# Side-chain fit in a nanobody against a Dabb family protein

A helix that displays alanine and valine among lysine and glutamine poses a mixed chemical problem: a binder must cover small nonpolar groups while accommodating long polar ones. The target here, a Dabb family protein from Thiotrichales, presents such a surface to a nanobody. All structures are predicted, and the binding outcomes are computed from them, not measured.

Target sequence: MFKHCVFVKFNPSVSETERQKIYSQLEALREQLSGWLGFVAGANITTEVGMDKGYNGGFIIDFADEAALQAYQDNATHKQIAAQLVAAAQGGVEGIMVFDMHLA

Starting nanobody: DVQLVESGGGLVQPGGSLRLSCAASESIADIWLLAWYRQGPGEQRELVAVILDDGFTVYADSVKGRFTISRDNAKNMVYLLMSNLRPEDTAVYYCNRGDGSPWGQGTQVTVSS

Folding the sequences together gives this model.
């Protein structure tokens, strides 16, 4: 099982409503893909001062295997949603951290 | 790897137009994402526009309706057509593929009366 973790430094001008639109578009991809096991998204609510590093939101997708993760990454609709995320992030891709974790 | 060189900047009046060019040293046909960024004095570099290999585009809210990004894979060029320019558009503009590639020198755009 893989956890695809994506954390974002959203621009201050990007509202919570705009963030939710991006998350909803990502979750809707579940209908096009196999091996999609779970999706969570939300704001960074940490009270640990200085530990957020500016990352104020993000999402986690659980995939059954590497093939499912690869199919998600290659999906044309996902690529368009990723471009919207890049546009919403401070510094574009510099404001996005991707952490893929393999769970035995 | 692929080097991207920006040009076309200059001094322009408010309300004016300018087209920036980004010349690639190699084919851009297989480059998934190409983008324009800008950095104003004392500011962080910010995204302006994105274009994907299939032609899909995304714009920062501050430039929607005024700027147009395009790519010409046959000429290995990326363009930014800027219209209705405002003083706040004054910045050094950079073209990049957003994958950690080195930044070029950029091209200065100054919007001033």

Residues are numbered sequentially along each chain, not by an antibody scheme. Each design adds one mutation to the running best, initially the starting nanobody.

## CDR2 against the helix

The first design makes Phe56→Trp, replacing a ring that rests on target Gln80 and Ala83. With this mutation, binding would probably be severely compromised. No reliable complex emerges, perhaps because the larger indole does not fit the space beside the helix.

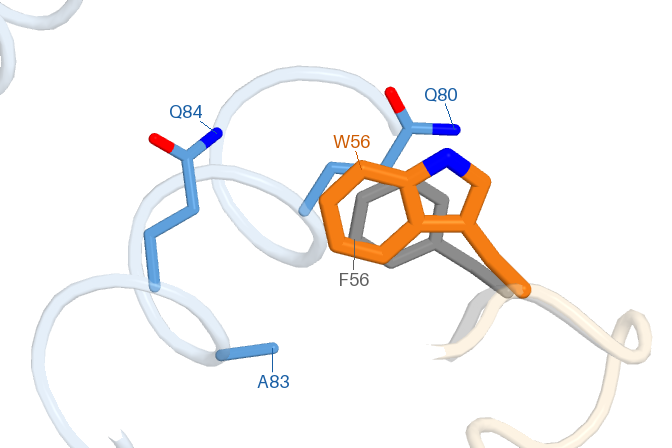
Phe56→Trp near target Gln80, Ala83 and Gln84, with the old side chain in gray, the new one in orange and target residues in blue. The close-ups each come from a single predicted structure, whose polar contacts are dashed; only those that persist from model to model count as bonds in the text.

Leu52→Glu changes a side chain lying against target Lys79, Gln80 and Ala83. Placed in the running best, it shifts predicted binding very unfavorably. The binder's placement becomes uncertain. Although glutamate could pair with lysine, burying a charge here may cost more than such a pair returns.

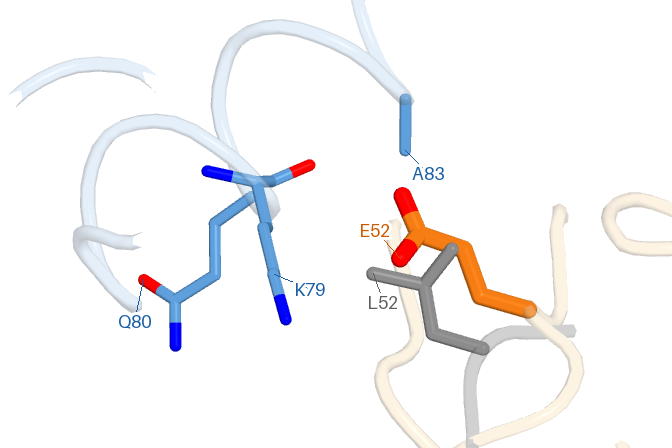
Leu52→Glu with target Lys79, Gln80 and Ala83.

## CDR3 around target Val93

Gly98→Val adds a side chain where the binder only grazes target Val93. Relative to the running best, it seems to favor complex formation in the model, and it is carried forward. Val98 packs against Val93, plausibly burying nonpolar surface that glycine cannot. Binder Tyr37 also gains a hydrogen bond to the Val93 backbone, binder Leu47 reaches target Gly92, and binder Asp61 no longer lies near the like-charged target Glu18.

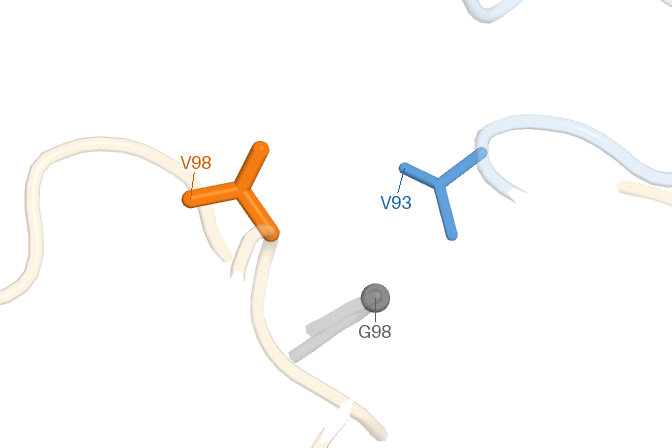
Gly98→Val with target Val93.

Gly100→Leu alters a position with no consistent target contact. According to the prediction, it makes the binder better at holding the target, and it joins the running best. Leu100 lies against target Val93 and Glu94, probably extending the nonpolar contact over the valine and the methylene groups of the glutamate.

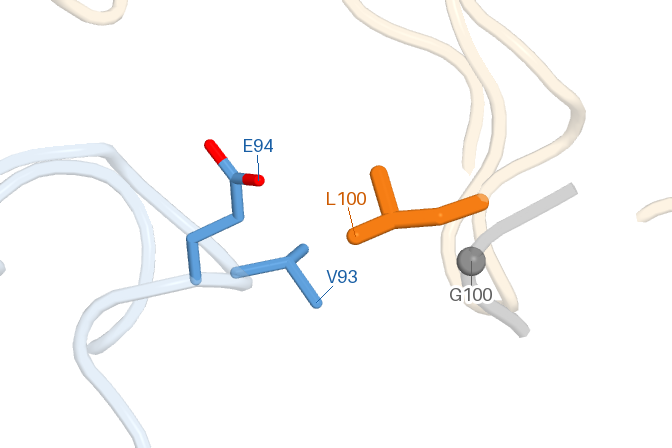
Gly100→Leu with target Val93 and Glu94.

## CDR2 over target Ala83

Val50→Phe enlarges a residue that touches target Ala83. As a variant of the running best, it is predicted to be a far weaker binder. No dependable binding arrangement is found. An alanine lets the binder approach closely, likely leaving too little room for a ring.

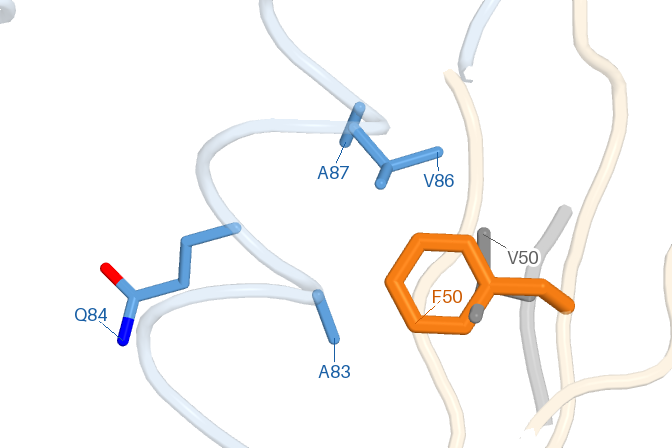
Val50→Phe with target Ala83, Gln84, Val86 and Ala87.

Phe56→Met puts a flexible chain in place of the ring covering target Gln80 and Ala83. It is expected to weaken binding greatly. The complex is poorly defined, which suggests that hydrophobicity cannot substitute for a flat, rigid face.

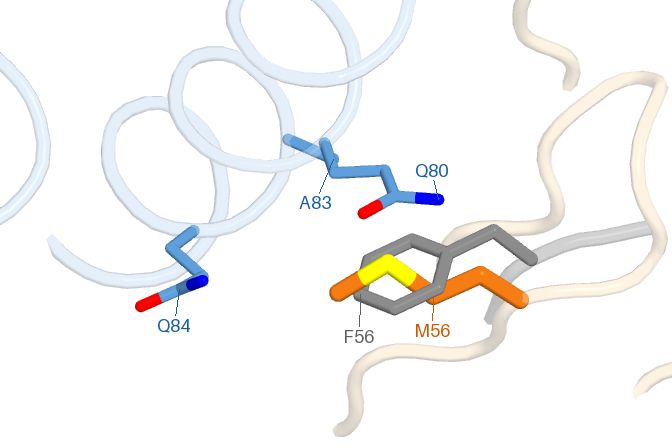
Phe56→Met with target Gln80, Ala83 and Gln84.

Leu52→Pro replaces the leucine that meets target Lys79, Gln80 and Ala83. If it were adopted, binding would probably suffer badly. The model cannot place the binder with confidence. Proline is nonpolar, but it restricts the backbone and removes an amide hydrogen, which may distort CDR2.

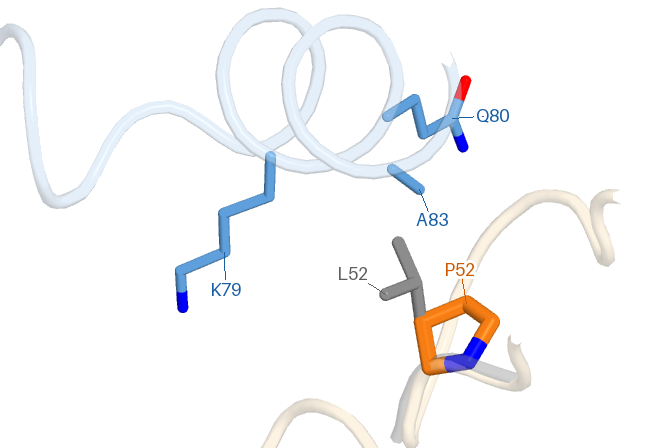
Leu52→Pro, laid onto the earlier design's pose, with target Lys79, Gln80 and Ala83.

Phe56→Thr exchanges the ring on target Gln80 and Ala83 for a short, branched alcohol. In the running best, it moves predicted binding sharply in the unfavorable direction. No trustworthy pose results, and threonine is probably too small and polar to cover the same surface.

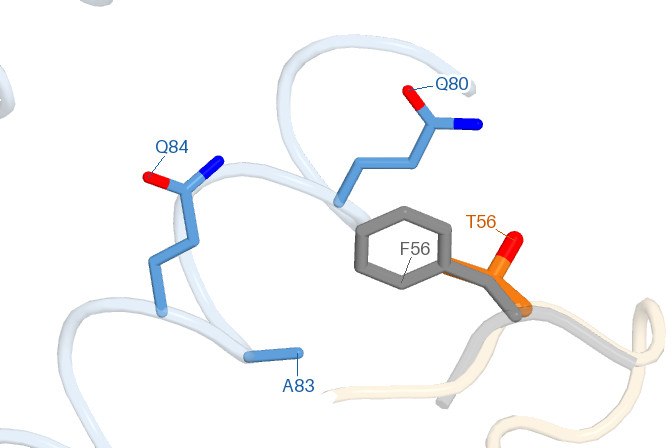
Phe56→Thr with target Gln80, Ala83 and Gln84.

Leu52→Val shortens the side chain touching target Lys79, Gln80 and Ala83. Compared with the running best, it appears to favor the modelled complex, and it is kept. Val52 retains only the Lys79 contact, but other binder residues gain: Leu33 meets target Ala83, Phe56 reaches target Gln84, and Asp53 forms a salt bridge with Lys79. A smaller, still nonpolar residue may let its neighbors settle closer to the helix.

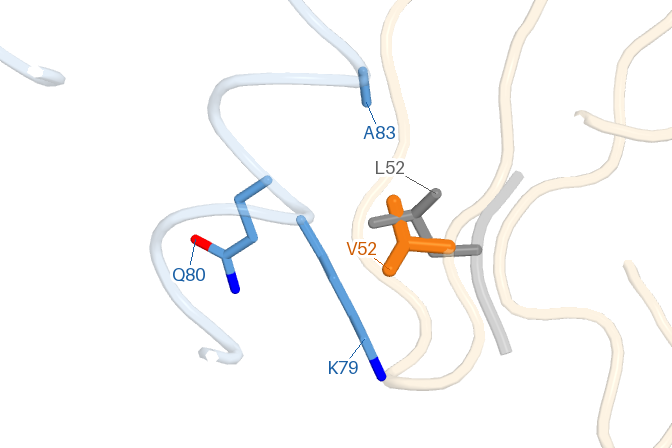
Leu52→Val with target Lys79, Gln80 and Ala83.

Phe56→Ser removes the ring that now spans target Gln80, Ala83 and Gln84. The prediction makes this binder much worse at holding the target. Its pose is unresolved. Together with the tryptophan, methionine and threonine variants, this points to a need for phenylalanine's particular size and shape.

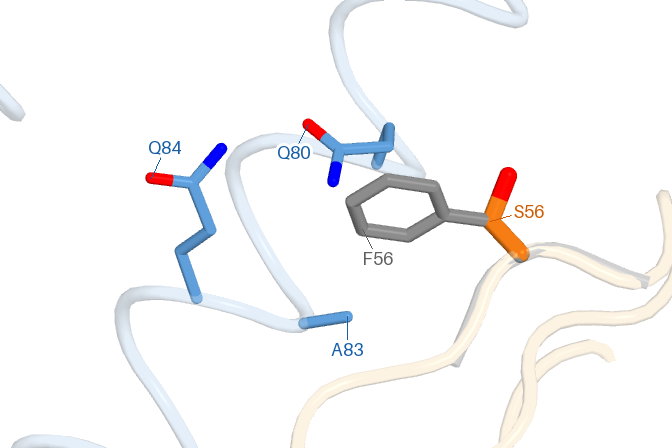
Phe56→Ser with target Gln80, Ala83 and Gln84.

## Residues around target Lys79

Trp32→Gln replaces the CDR1 indole that leans on target Lys79 and Ala82. This variant of the running best is computed to be a much weaker binder. Gln32 keeps only Lys79. Binder Leu33 picks up Ala82, but Phe56 loses target Ala83, and Leu100 loses target Val93 and Glu94. Such widespread losses suggest that the indole helps seat the whole binder.

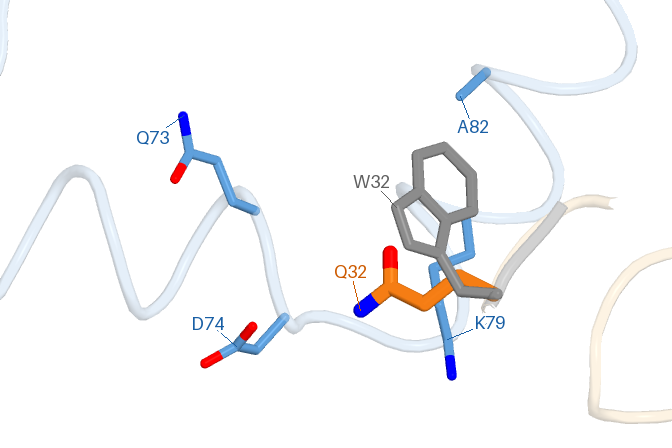
Trp32→Gln with target Gln73, Asp74, Lys79 and Ala82.

Val52→Ser changes the valine resting against target Lys79. It is expected to weaken binding substantially. No convincing complex is obtained. Since valine outperforms leucine, shrinking alone is an incomplete explanation; the position seems to need some nonpolar bulk against the lysine's hydrocarbon stem.

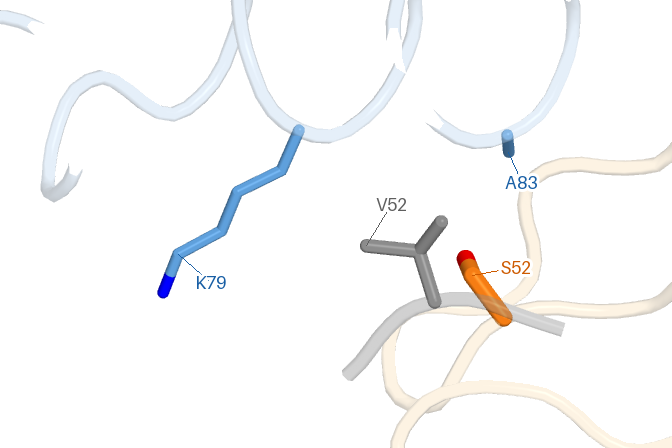
Val52→Ser with target Lys79 and Ala83.

## CDR3 beside target Glu94

Leu100→Val trims the side chain that covers target Val93 and Glu94. If this mutation were made, binding would probably be compromised. Val100 makes no lasting target contact, and a new hydrogen bond from binder Trp103 to Glu94 does not appear to compensate. Like glycine, valine is presumably too short to reach.

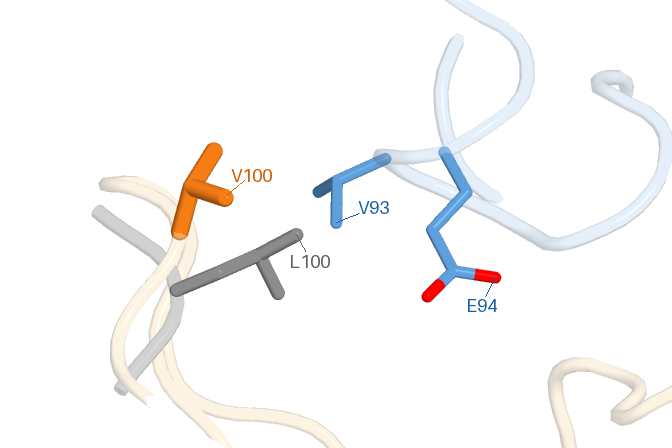
Leu100→Val with target Val93 and Glu94.

## CDR2 along the helix face

Val50→Met lengthens a residue now in contact with target Ala83 and Val86. Introduced into the running best, it shifts predicted binding very unfavorably. Met50 keeps both contacts and adds target Ala87, but binder Leu47 loses target Val86 and Gly92, and binder Tyr37 loses its hydrogen bond to the target Val93 backbone. As with phenylalanine, excess bulk is the likely cause, here pushing the framework away.

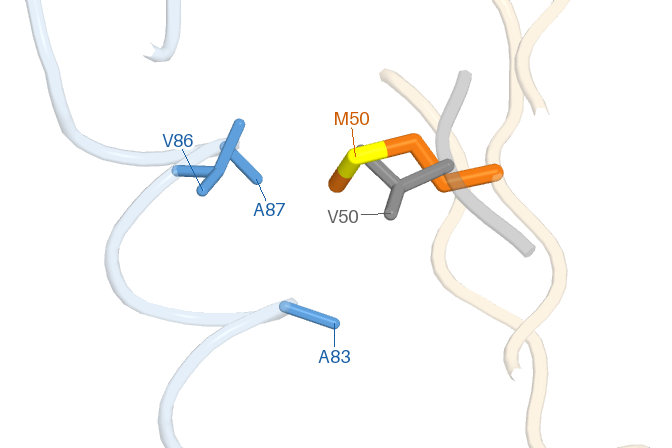
Val50→Met with target Ala83, Val86 and Ala87.

Asp53→Tyr replaces the salt-bridge partner of target Lys79. Relative to the running best, it seems to strongly disfavor the modelled complex. Tyr53 hydrogen-bonds to Lys79, binder Trp32 bonds to that lysine's backbone, and binder Leu33 touches target Val86. However, the Tyr37 hydrogen bond disappears, as do the contacts of binder Leu47 with target Gly92 and binder Val52 with Lys79. A bulky neutral ring probably both forfeits the charge attraction and shifts the binder.

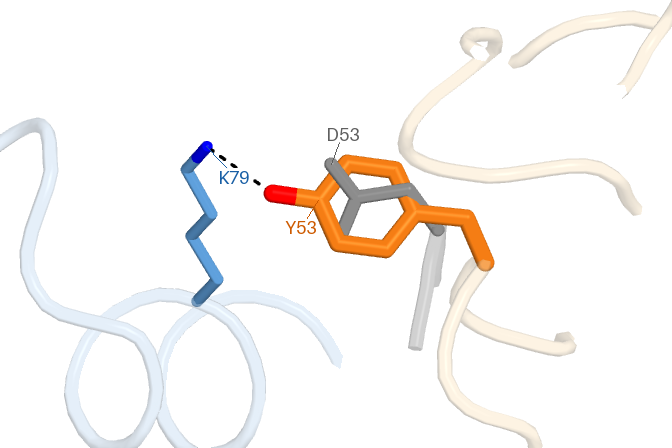
Asp53→Tyr with target Lys79.

Val58→Ile adds one carbon to a side chain nestled against target Ala83, Gln84 and Ala87. According to the prediction, it makes the binder far worse at holding the target. Ile58 keeps the same partners, while binder Phe56 loses Gln84 and binder Leu100 loses target Glu94. Crowding is possible, but these modest changes do not explain so large an effect.

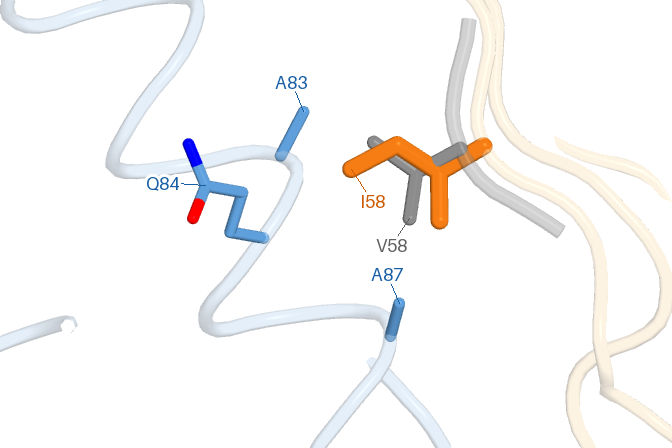
Val58→Ile with target Ala83, Gln84 and Ala87.

## What the target favors

The best design combines Leu52→Val, Gly98→Val and Gly100→Leu. It has a confidently modelled interface and is predicted to bind far better than the starting nanobody.

Final nanobody: DVQLVESGGGLVQPGGSLRLSCAASESIADIWLLAWYRQGPGEQRELVAVIVDDGFTVYADSVKGRFTISRDNAKNMVYLLMSNLRPEDTAVYYCNRVDLSPWGQGTQVTVSS

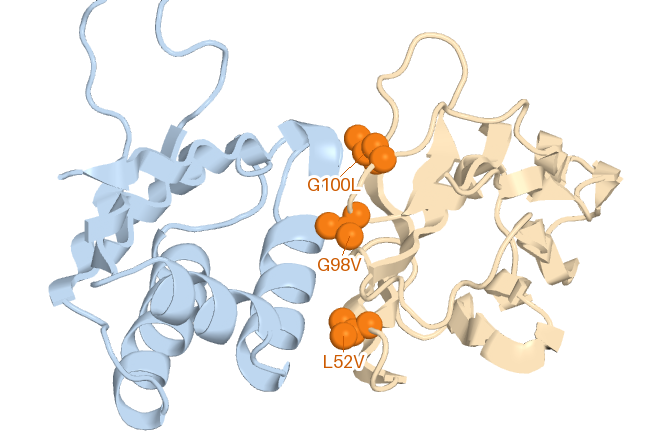
The whole final complex, with the target in pale blue, the binder in pale orange and side chains that differ from the start as orange spheres.

Along the helix, the predictions favor closely fitted nonpolar residues. Binder Val50 and Val58 cover the patch formed by target Ala83, Val86 and Ala87, and Phe56 spans target Gln80, Ala83 and Gln84. Target Lys79 is best served by nonpolar contact from Trp32 and Val52 together with the negative charge of Asp53.

Near target Val93, the predictions favor valine over glycine at binder position 98, although Val98 is not a steady contact in the final model. Position 100 needs leucine's reach to Val93 and Glu94. Binder Tyr37 and Leu47 were never varied, but their framework contacts are weakened in some poor designs and seem worth preserving.

The predictions argue against added bulk at 50 and 58, charged, polar or proline residues at 52, and giving up Trp32, Asp53 or Phe56. A new contact appears useful only when the rest of the interface stays seated.